Mutating a helical minibinder against an ArsR-type protein

The starting design is an 86-residue minibinder whose two helices lie against a largely helical surface of its target, an HTH arsR-type domain-containing protein. Nothing here is measured: all structures and effects on binding are computed.

Target sequence: MSETEEDPADALFHALSDRTRRDIMRRVLAGEHSVSALAAKYDMSLAAVQKHVAVLQKSGLLVKRRSGREQLATGDVDAVRAVSSMLTELEQLWRGRIARIDELIAT

Starting design: SEEDLSPAVRGDLSLGRSAMARPRELLLKFFRYRRMLENGGDMSEAEKAETRKKKREARAELRRFSQETLAIGQLLKRIFDEWAGY

Here is the predicted structure of the unmutated complex.
């Protein structure tokens, strides 16, 4: 399926435009964390951290599981590796498109 | 670093719309001004100067958008390459 309806780079950039969300990813890729333990790392409310985690979960980079009353978050390493491969291909496409645009507007 | 990305570029991507929709509009604008200059034998010198200025501005905006698109992609690639090494 082509990416013609949505640009995956737009979705990734939105999910990762926030410095806190990038820091959350670093932590959950290094090990499993409860959402409450994550919230203790940041100067913001638990609800605000939960919203960040929900954005990352929706993007496919983070998975949650319930353990009793706790929510446990883990980074999806396979999803991260797939995105790394995709970004390599997208950079090549962007460079080609940009080169063509530069040709069209040179004069 | 990712903190240096312009708020306008981040805003466009956070809305979920195609990042490349803006370049098409800018290209059409650039070509419109170029055609006006090519076919504008009756234009005054002031009108030509204004049209040349608008053409230059559209080109500069296109080049800035291209540079920012590559910078964003390269930043994302560096982030994900680091994470993929975990």
């Amino acid at each position: 399926m082509s990416e013609t309806e949505e640009d995956p780079a737009d979705a990734l950039f939105h999910a990762l435009s926030d410095r806190t969300r990038r820091d959350i990813m670093r932590r959950v890729l290094a090990g499993e964390h409860s959402v409450s333990a994550l919230a203790a790392k940041y100067d913001m409310s638990l609800a605000a951290v939960q919203k960040h985690v929900a954005v990352l979960q929706k993007s496919g980079l983070l998975v949650k599981r319930r353990s009793g009353r706790e929510q446990l978050a883990t980074g999806d390493v396979d999803a991260v590796r797939a995105v790394s491969s995709m970004l390599t291909e997208l950079e090549q496409l962007w460079r080609g498109r940009i080169a063509r645009i530069d040709e069209l507007i040179a004069t | 670093s990712e903190e240096d990305l312009s708020p306008a570029v981040r805003g466009d991507l956070s809305l979920g719309r195609s990042a490349m929709a803006r370049p098409r509009e800018l290209l059409l604008k650039f070509f419109r001004y170029r055609r006006m200059l090519e076919n504008g034998g009756d234009m005054s010198e002031a009108e030509k100067a204004e049209t040349r200025k608008k053409k230059r501005e559209a080109r500069a905006e296109l080049r800035r958008f291209s540079q920012e698109t590559l910078a964003i992609g390269q930043l994302l690639k560096r982030i994900f390459d680091e994470w993929a090494g975990y």

The binder's second helix supplies most of the interface, setting Phe80 and Trp83 among nonpolar target residues such as Leu16 and Val80, and running past the target's Trp94 and Ile98. The first helix touches the target's C-terminal end. Each design below is made from, and compared with, the best so far, called the reference.

1. Problem: Binder Phe31, in the first helix, rests on target Leu104. Should we worry that Phe31 to Glu might damage binding? Solution: Yes, binding is predicted to worsen. No reliable pose emerges, but a charged carboxylate is probably a poor partner for leucine. Phe31 stays.

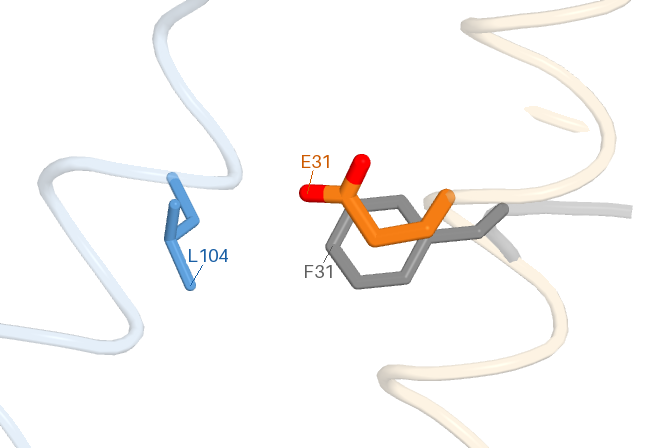
Phe31 to Glu beside target Leu104, with the old side chain gray, the new one orange and the target's residues blue. Here and below, any dashes link polar atoms that lie close in one sampled model; only those that persist from model to model count as bonds in the text.

2. Problem: Binder Val9 has no stable contact, and Gly73, in the second helix, grazes target Trp94. Do Val9 to Ala and Gly73 to Ile leave the target bound more firmly? Solution: Yes, more firmly in the prediction, and this design becomes the reference. Ile73 lies against target Leu90, Glu91 and Trp94, while Ala9 has no lasting partner. Filling the space beside glycine plausibly helps, though neither mutation is tested alone.

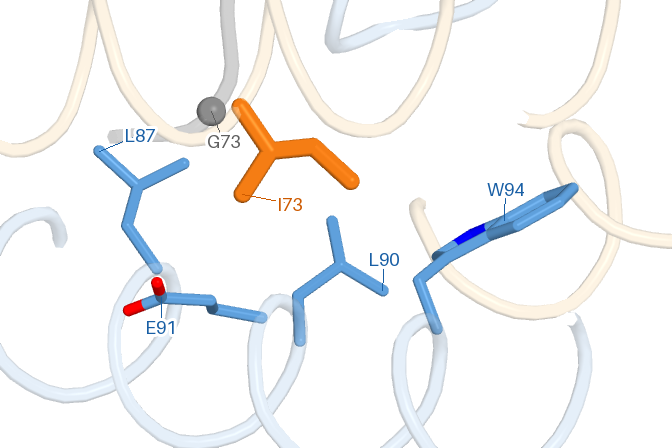
Gly73 to Ile among target Leu87, Leu90, Glu91 and Trp94.

3. Problem: Binder Arg59, in the second helix, leans on target Ile105. Is Arg59 to Val favorable for binding? Solution: Yes, it is predicted to be favorable, and it is carried forward. Valine keeps that contact, and the pose shifts, bringing binder Arg63 against target Ile101 and binder Ser66 against target Trp94 while other contacts lapse. The gain may come from this resettling.

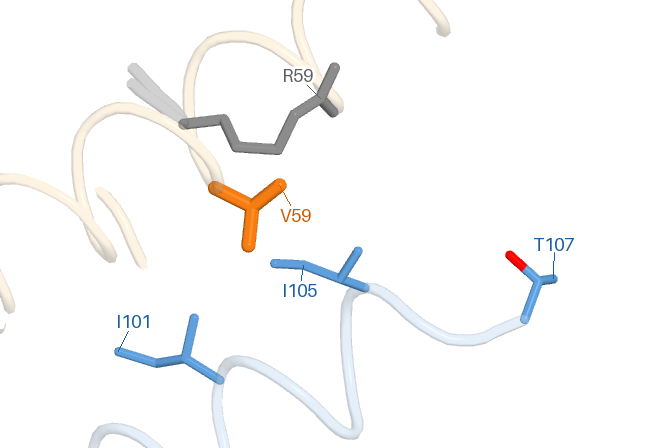
Arg59 to Val near target Ile101, Ile105 and Thr107.

4. Problem: Binder Ile72, in the second helix, meets target Phe13. Is there reason to fear Ile72 to Val? Solution: No, it seems to leave predicted binding alone, and the reference stands. In a shifted pose, valine still reaches the ring, so the smaller branched side chain apparently suffices.

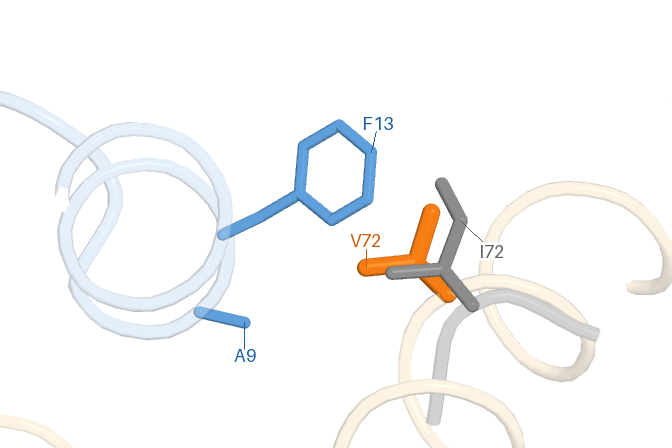
Ile72 to Val beside target Ala9 and Phe13.

5. Problem: Binder Asp12, in the first helix, makes no consistent contact. Does Asp12 to Val tighten the hold on the target? Solution: Yes, the modelled hold is far firmer, making this the reference. Val12 nestles against target Met86 and Leu87. The pose shifts, binder Pro7 meets target Ser59, and binder Ala8 forms a backbone hydrogen bond with that serine and touches target Leu61. Removing a charge that is costly to bury probably lets this end of the helix settle onto a nonpolar patch.

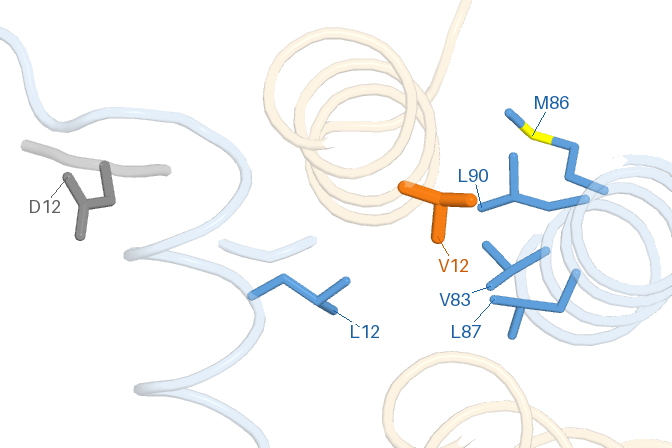
Asp12 to Val near target Met86 and Leu87, with the old binder laid onto the new pose.

6. Problem: Binder Leu62 contacts target Ile101, and the binder's last residue, Tyr86, covers target Arg26, Leu29 and Ala30. Are Leu62 to Val and Tyr86 to Gln favorable together? Solution: They are predicted to be neutral, and neither is kept. Val62 retains its partner, Gln86 only brushes target Ser84, and binder Ala84 loses its backbone hydrogen bond to target Arg81. The contacts at this tip may contribute little.

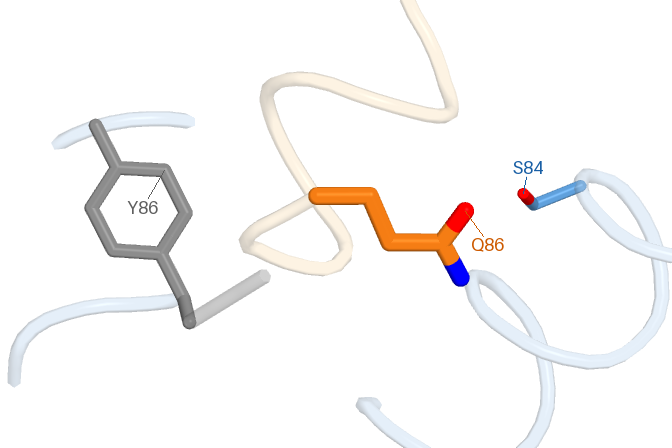
Tyr86 to Gln near target Ser84, with the old binder laid onto the new pose.

7. Problem: Given binder Tyr86's contacts with target Arg26, Leu29 and Ala30, should Tyr86 to Gln alone worry us? Solution: No, computed binding is about the same, and the reference stays. Gln86 finds no stable partner, and the bond to target Arg81 again disappears. The tyrosine thus looks dispensable, and Leu62 to Val was probably not hiding a loss.

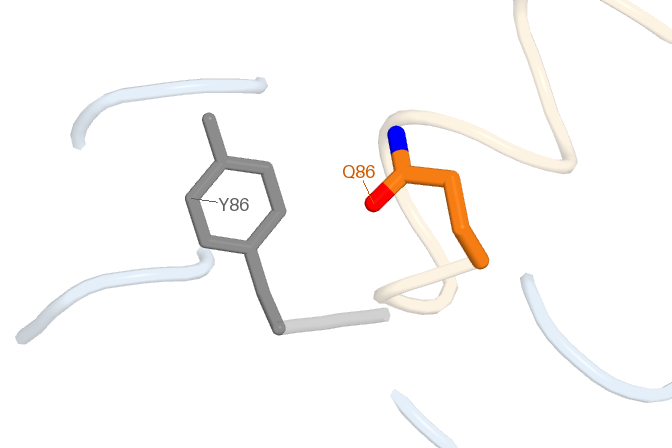
Tyr86 to Gln, with the old binder laid onto the new pose and no target residue close enough to draw.

8. Problem: Binder Val59 sits against target Ile105. Does the reversal, Val59 to Arg, hold the target more firmly? Solution: No, about as firmly by prediction, so valine remains. Arginine touches the same isoleucine and hydrogen-bonds to its backbone, while contacts elsewhere are traded. Valine's earlier advantage may depend on the pose, which has since moved.

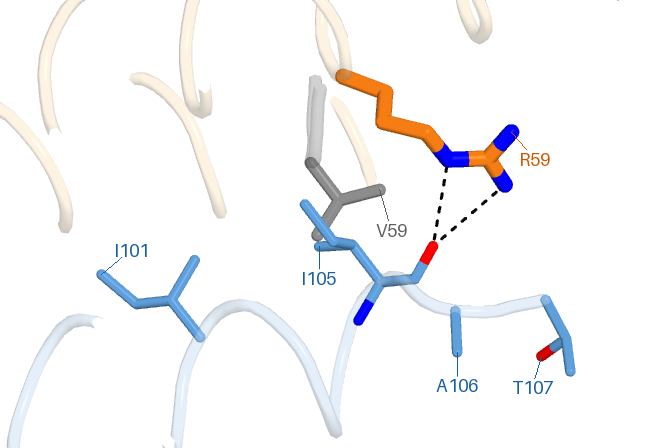
Val59 to Arg near target Ile101, Ile105, Ala106 and Thr107.

9. Problem: Binder Ser14, in the first helix, hydrogen-bonds to target Asp7 and touches target Pro8 and Ala9. Is Ser14 to Val a favorable mutation? Solution: It is modelled as neither favorable nor harmful, and is set aside. Valine keeps the packing but loses the hydrogen bond, which may be worth little in competition with water.

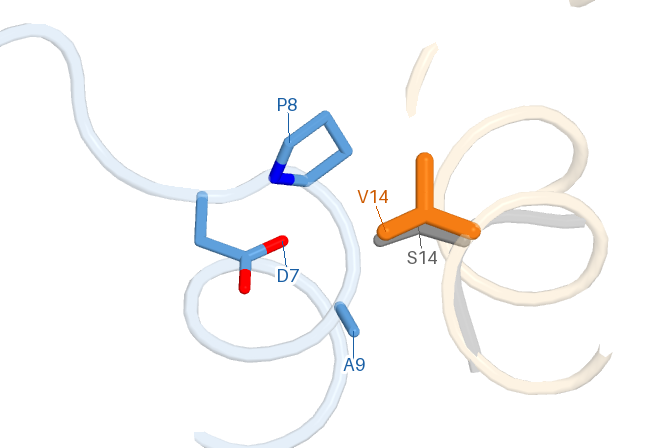
Ser14 to Val beside target Asp7, Pro8 and Ala9.

10. Problem: Binder Lys77, in the second helix, stretches along target Leu87, Thr88 and Glu91. Might Lys77 to Ser wreck binding? Solution: No, binding is expected to stay much the same, and the reference is unchanged. Serine only skims target Leu87 and Glu91, suggesting that lysine's reach adds little.

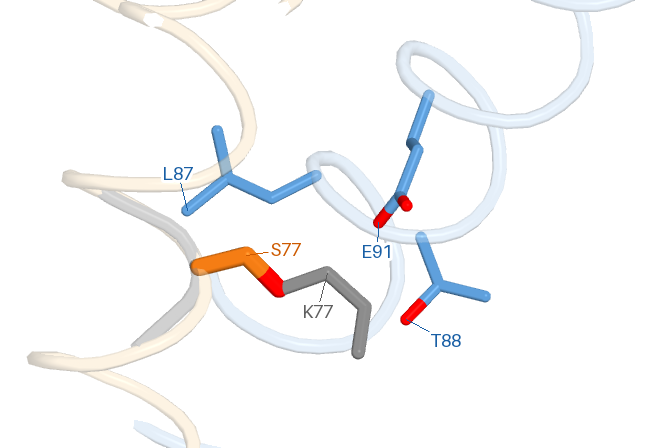
Lys77 to Ser beside target Leu87, Thr88 and Glu91.

11. Problem: Binder Ala19, in the first helix, touches target Trp94. Does Ala19 to Trp give a firmer grip? Solution: No, the predicted grip is about equal, so alanine stays. The new ring meets the same tryptophan, as do binder Pro23 and Phe65, but binder Met20 loses it. The bulk seems to rearrange packing without improving it.

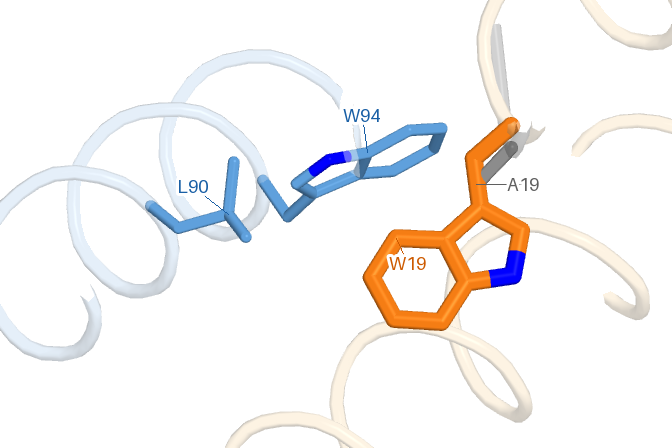
Ala19 to Trp near target Leu90 and Trp94.

12. Problem: Binder Gly11 lightly contacts target Pro8, Ala9 and Leu12, and binder Ser66 rests on target Ile98. Are Gly11 to Lys and Ser66 to Ile favorable? Solution: No, the pair is predicted to be unfavorable and is dropped. Lys11 reaches target Leu12, and Ile66 meets target Trp94, Arg97, Ile98 and Ile101. However, binder Leu15 and Ile72 leave target Phe13, and binder Phe80 leaves target Leu12. Either larger side chain could be disturbing the existing fit.

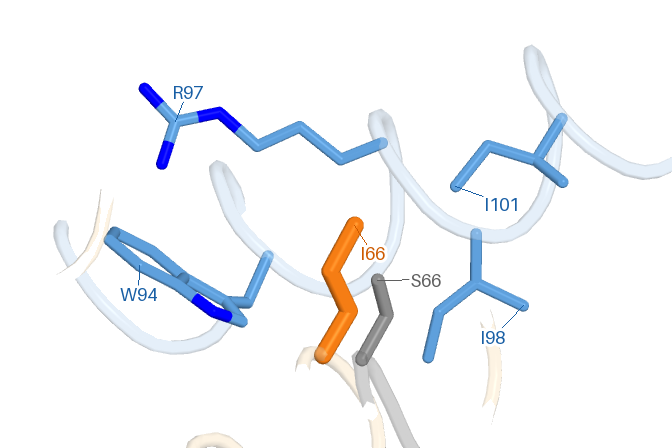
Ser66 to Ile among target Trp94, Arg97, Ile98 and Ile101.

13. Problem: Binder Ala8 shares a backbone hydrogen bond with target Ser59 and touches target Leu61. Is Ala8 to Trp cause for concern? Solution: Yes, binding is predicted to worsen greatly, so alanine is retained. Tryptophan hydrogen-bonds to target Ser59 and contacts target Leu12, Ala15, Leu16, Leu61 and Val83, while binder Phe80 loses target Leu12. Despite its many contacts, the large ring probably crowds a patch that Phe80 already occupies.

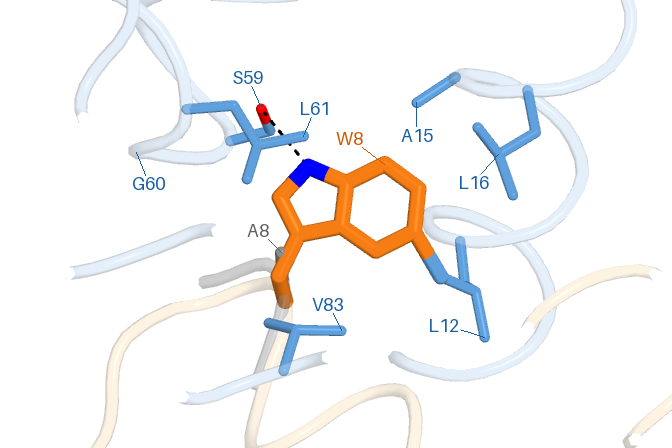
Ala8 to Trp among target Leu12, Leu16, Ser59, Leu61 and Val83.

14. Problem: Binder Pro7 lies against target Lys58 and Ser59, and binder Asp81 hydrogen-bonds to target Ser84. Do Pro7 to Thr and Asp81 to Pro secure the target more firmly? Solution: No, far less firmly in the model, and both are discarded. Thr7 keeps only the serine contact, Pro81 has no steady partner, and binder Ala84 parts from target Arg81. Proline lacks a backbone amide hydrogen and may distort the second helix's end, although its effect is not isolated.

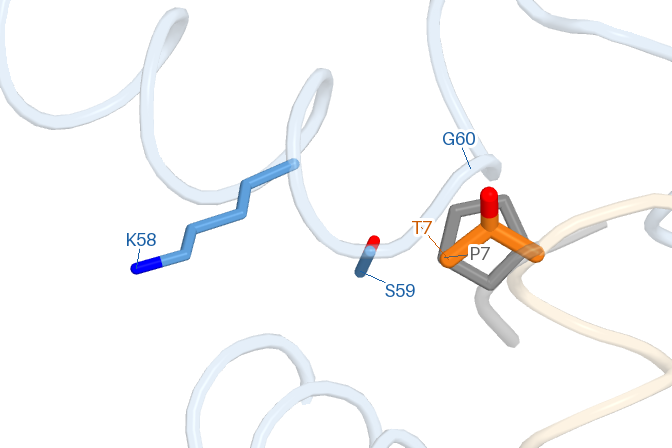
Pro7 to Thr beside target Lys58, Ser59 and Gly60.

15. Problem: Binder Leu13, in the first helix, scarcely reaches target Met86. Does Leu13 to Phe favor binding? Solution: The computed effect is neutral, and leucine stays. Phenylalanine makes the same glancing contact, probably because this position lies at the interface's edge.

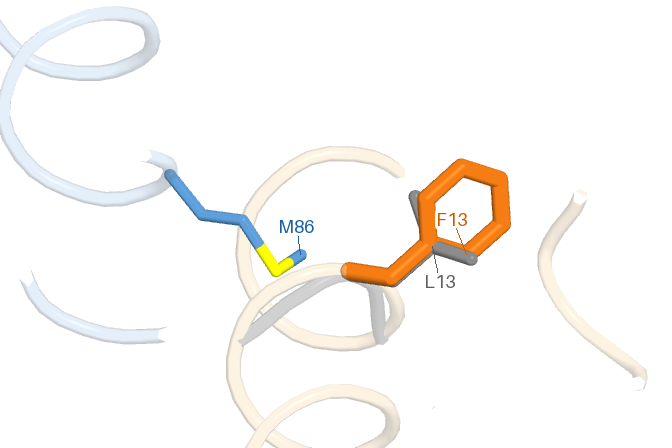
Leu13 to Phe near target Met86.

16. Problem: Binder Ser6, in a loop, grazes target Val83, while binder Phe80 sits among target Leu12, Leu16, Leu61, Val80, Val83, Ser84 and Leu87. Should Ser6 to Glu with Phe80 to Tyr worry us? Solution: Yes, predicted binding weakens, and neither is adopted. Glu6 approaches the like charge of target Asp76, and Tyr80 brings a hydroxyl into the same largely nonpolar pocket. Repulsion, burial of a polar group or both could be responsible.

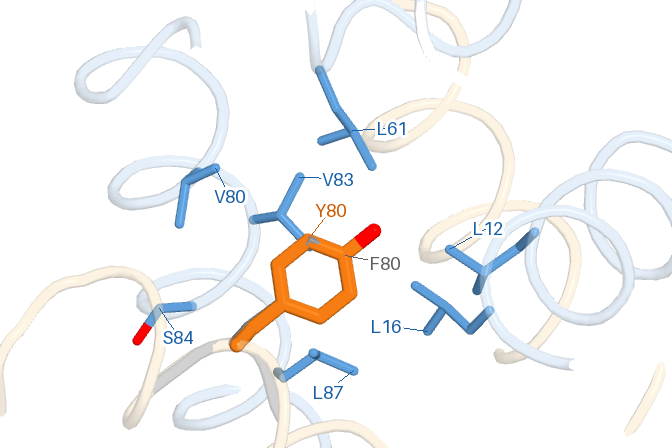
Phe80 to Tyr among target Leu12, Leu16, Leu61, Val80, Val83, Ser84 and Leu87.

17. Problem: Binder Pro23, in the first helix, has no persistent contact in the reference. Does Pro23 to Gln leave the target more firmly bound? Solution: Yes, firmer binding is predicted, and this becomes the reference. Gln23 lies against target Trp94, Arg97 and Ile101 and hydrogen-bonds to the arginine. Nearby, binder Met20 gains target Leu93, and binder Leu27 gains target Ile101. Both the new side chain and a more regular helix may contribute.

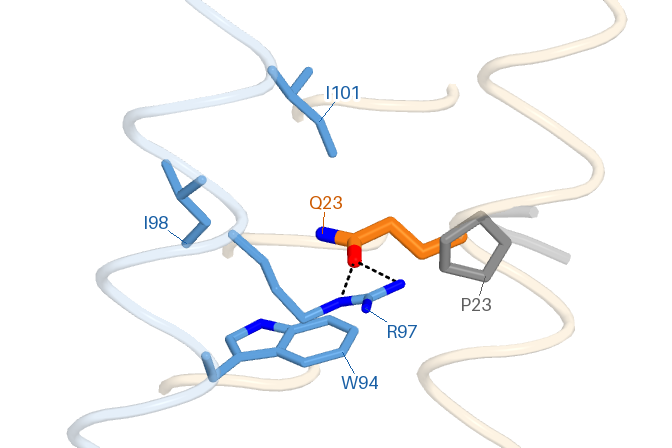
Pro23 to Gln near target Trp94, Arg97, Ile98 and Ile101.

Design 17 is the best overall, with a confidently modelled interface and far better predicted binding than the start. It carries Val9 to Ala, Asp12 to Val, Pro23 to Gln, Arg59 to Val and Gly73 to Ile.

Final design: SEEDLSPAARGVLSLGRSAMARQRELLLKFFRYRRMLENGGDMSEAEKAETRKKKREAVAELRRFSQETLAIIQLLKRIFDEWAGY

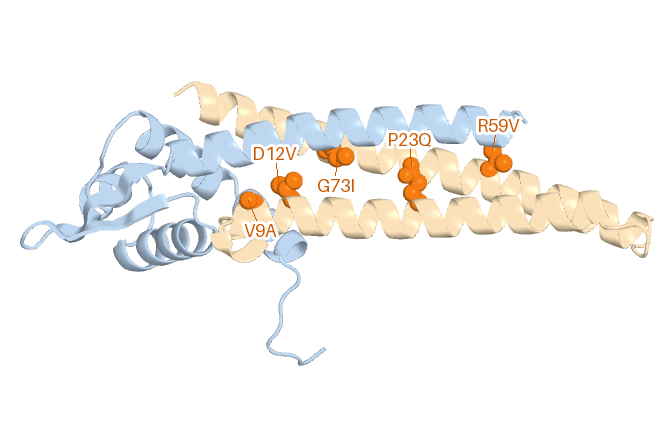
The final complex, with the target pale blue, the binder pale orange and side chains that differ from the start as orange spheres.

The predictions favor a binder that lays both helices on the target's nonpolar surface: valine at binder position 12 against target Met86 and Leu87, glutamine at 23 beside target Arg97, and probably isoleucine at 73 against target Trp94. They support keeping binder Ala8 small and Phe31 nonpolar. Binder Phe80 and Trp83 make broad contacts, though neither is tested alone, while positions 13, 14, 19, 62, 72, 77 and 86 tolerate the substitutions tried, and 59 accepts valine or arginine once Val12 is present. The predictions disfavor acidic residues at binder positions 12 and 31 and tryptophan at 8. Less certainly, since these come from paired mutations, they warn against added bulk at 11 or 66, threonine at 7 or proline at 81, and glutamate at 6 or tyrosine at 80.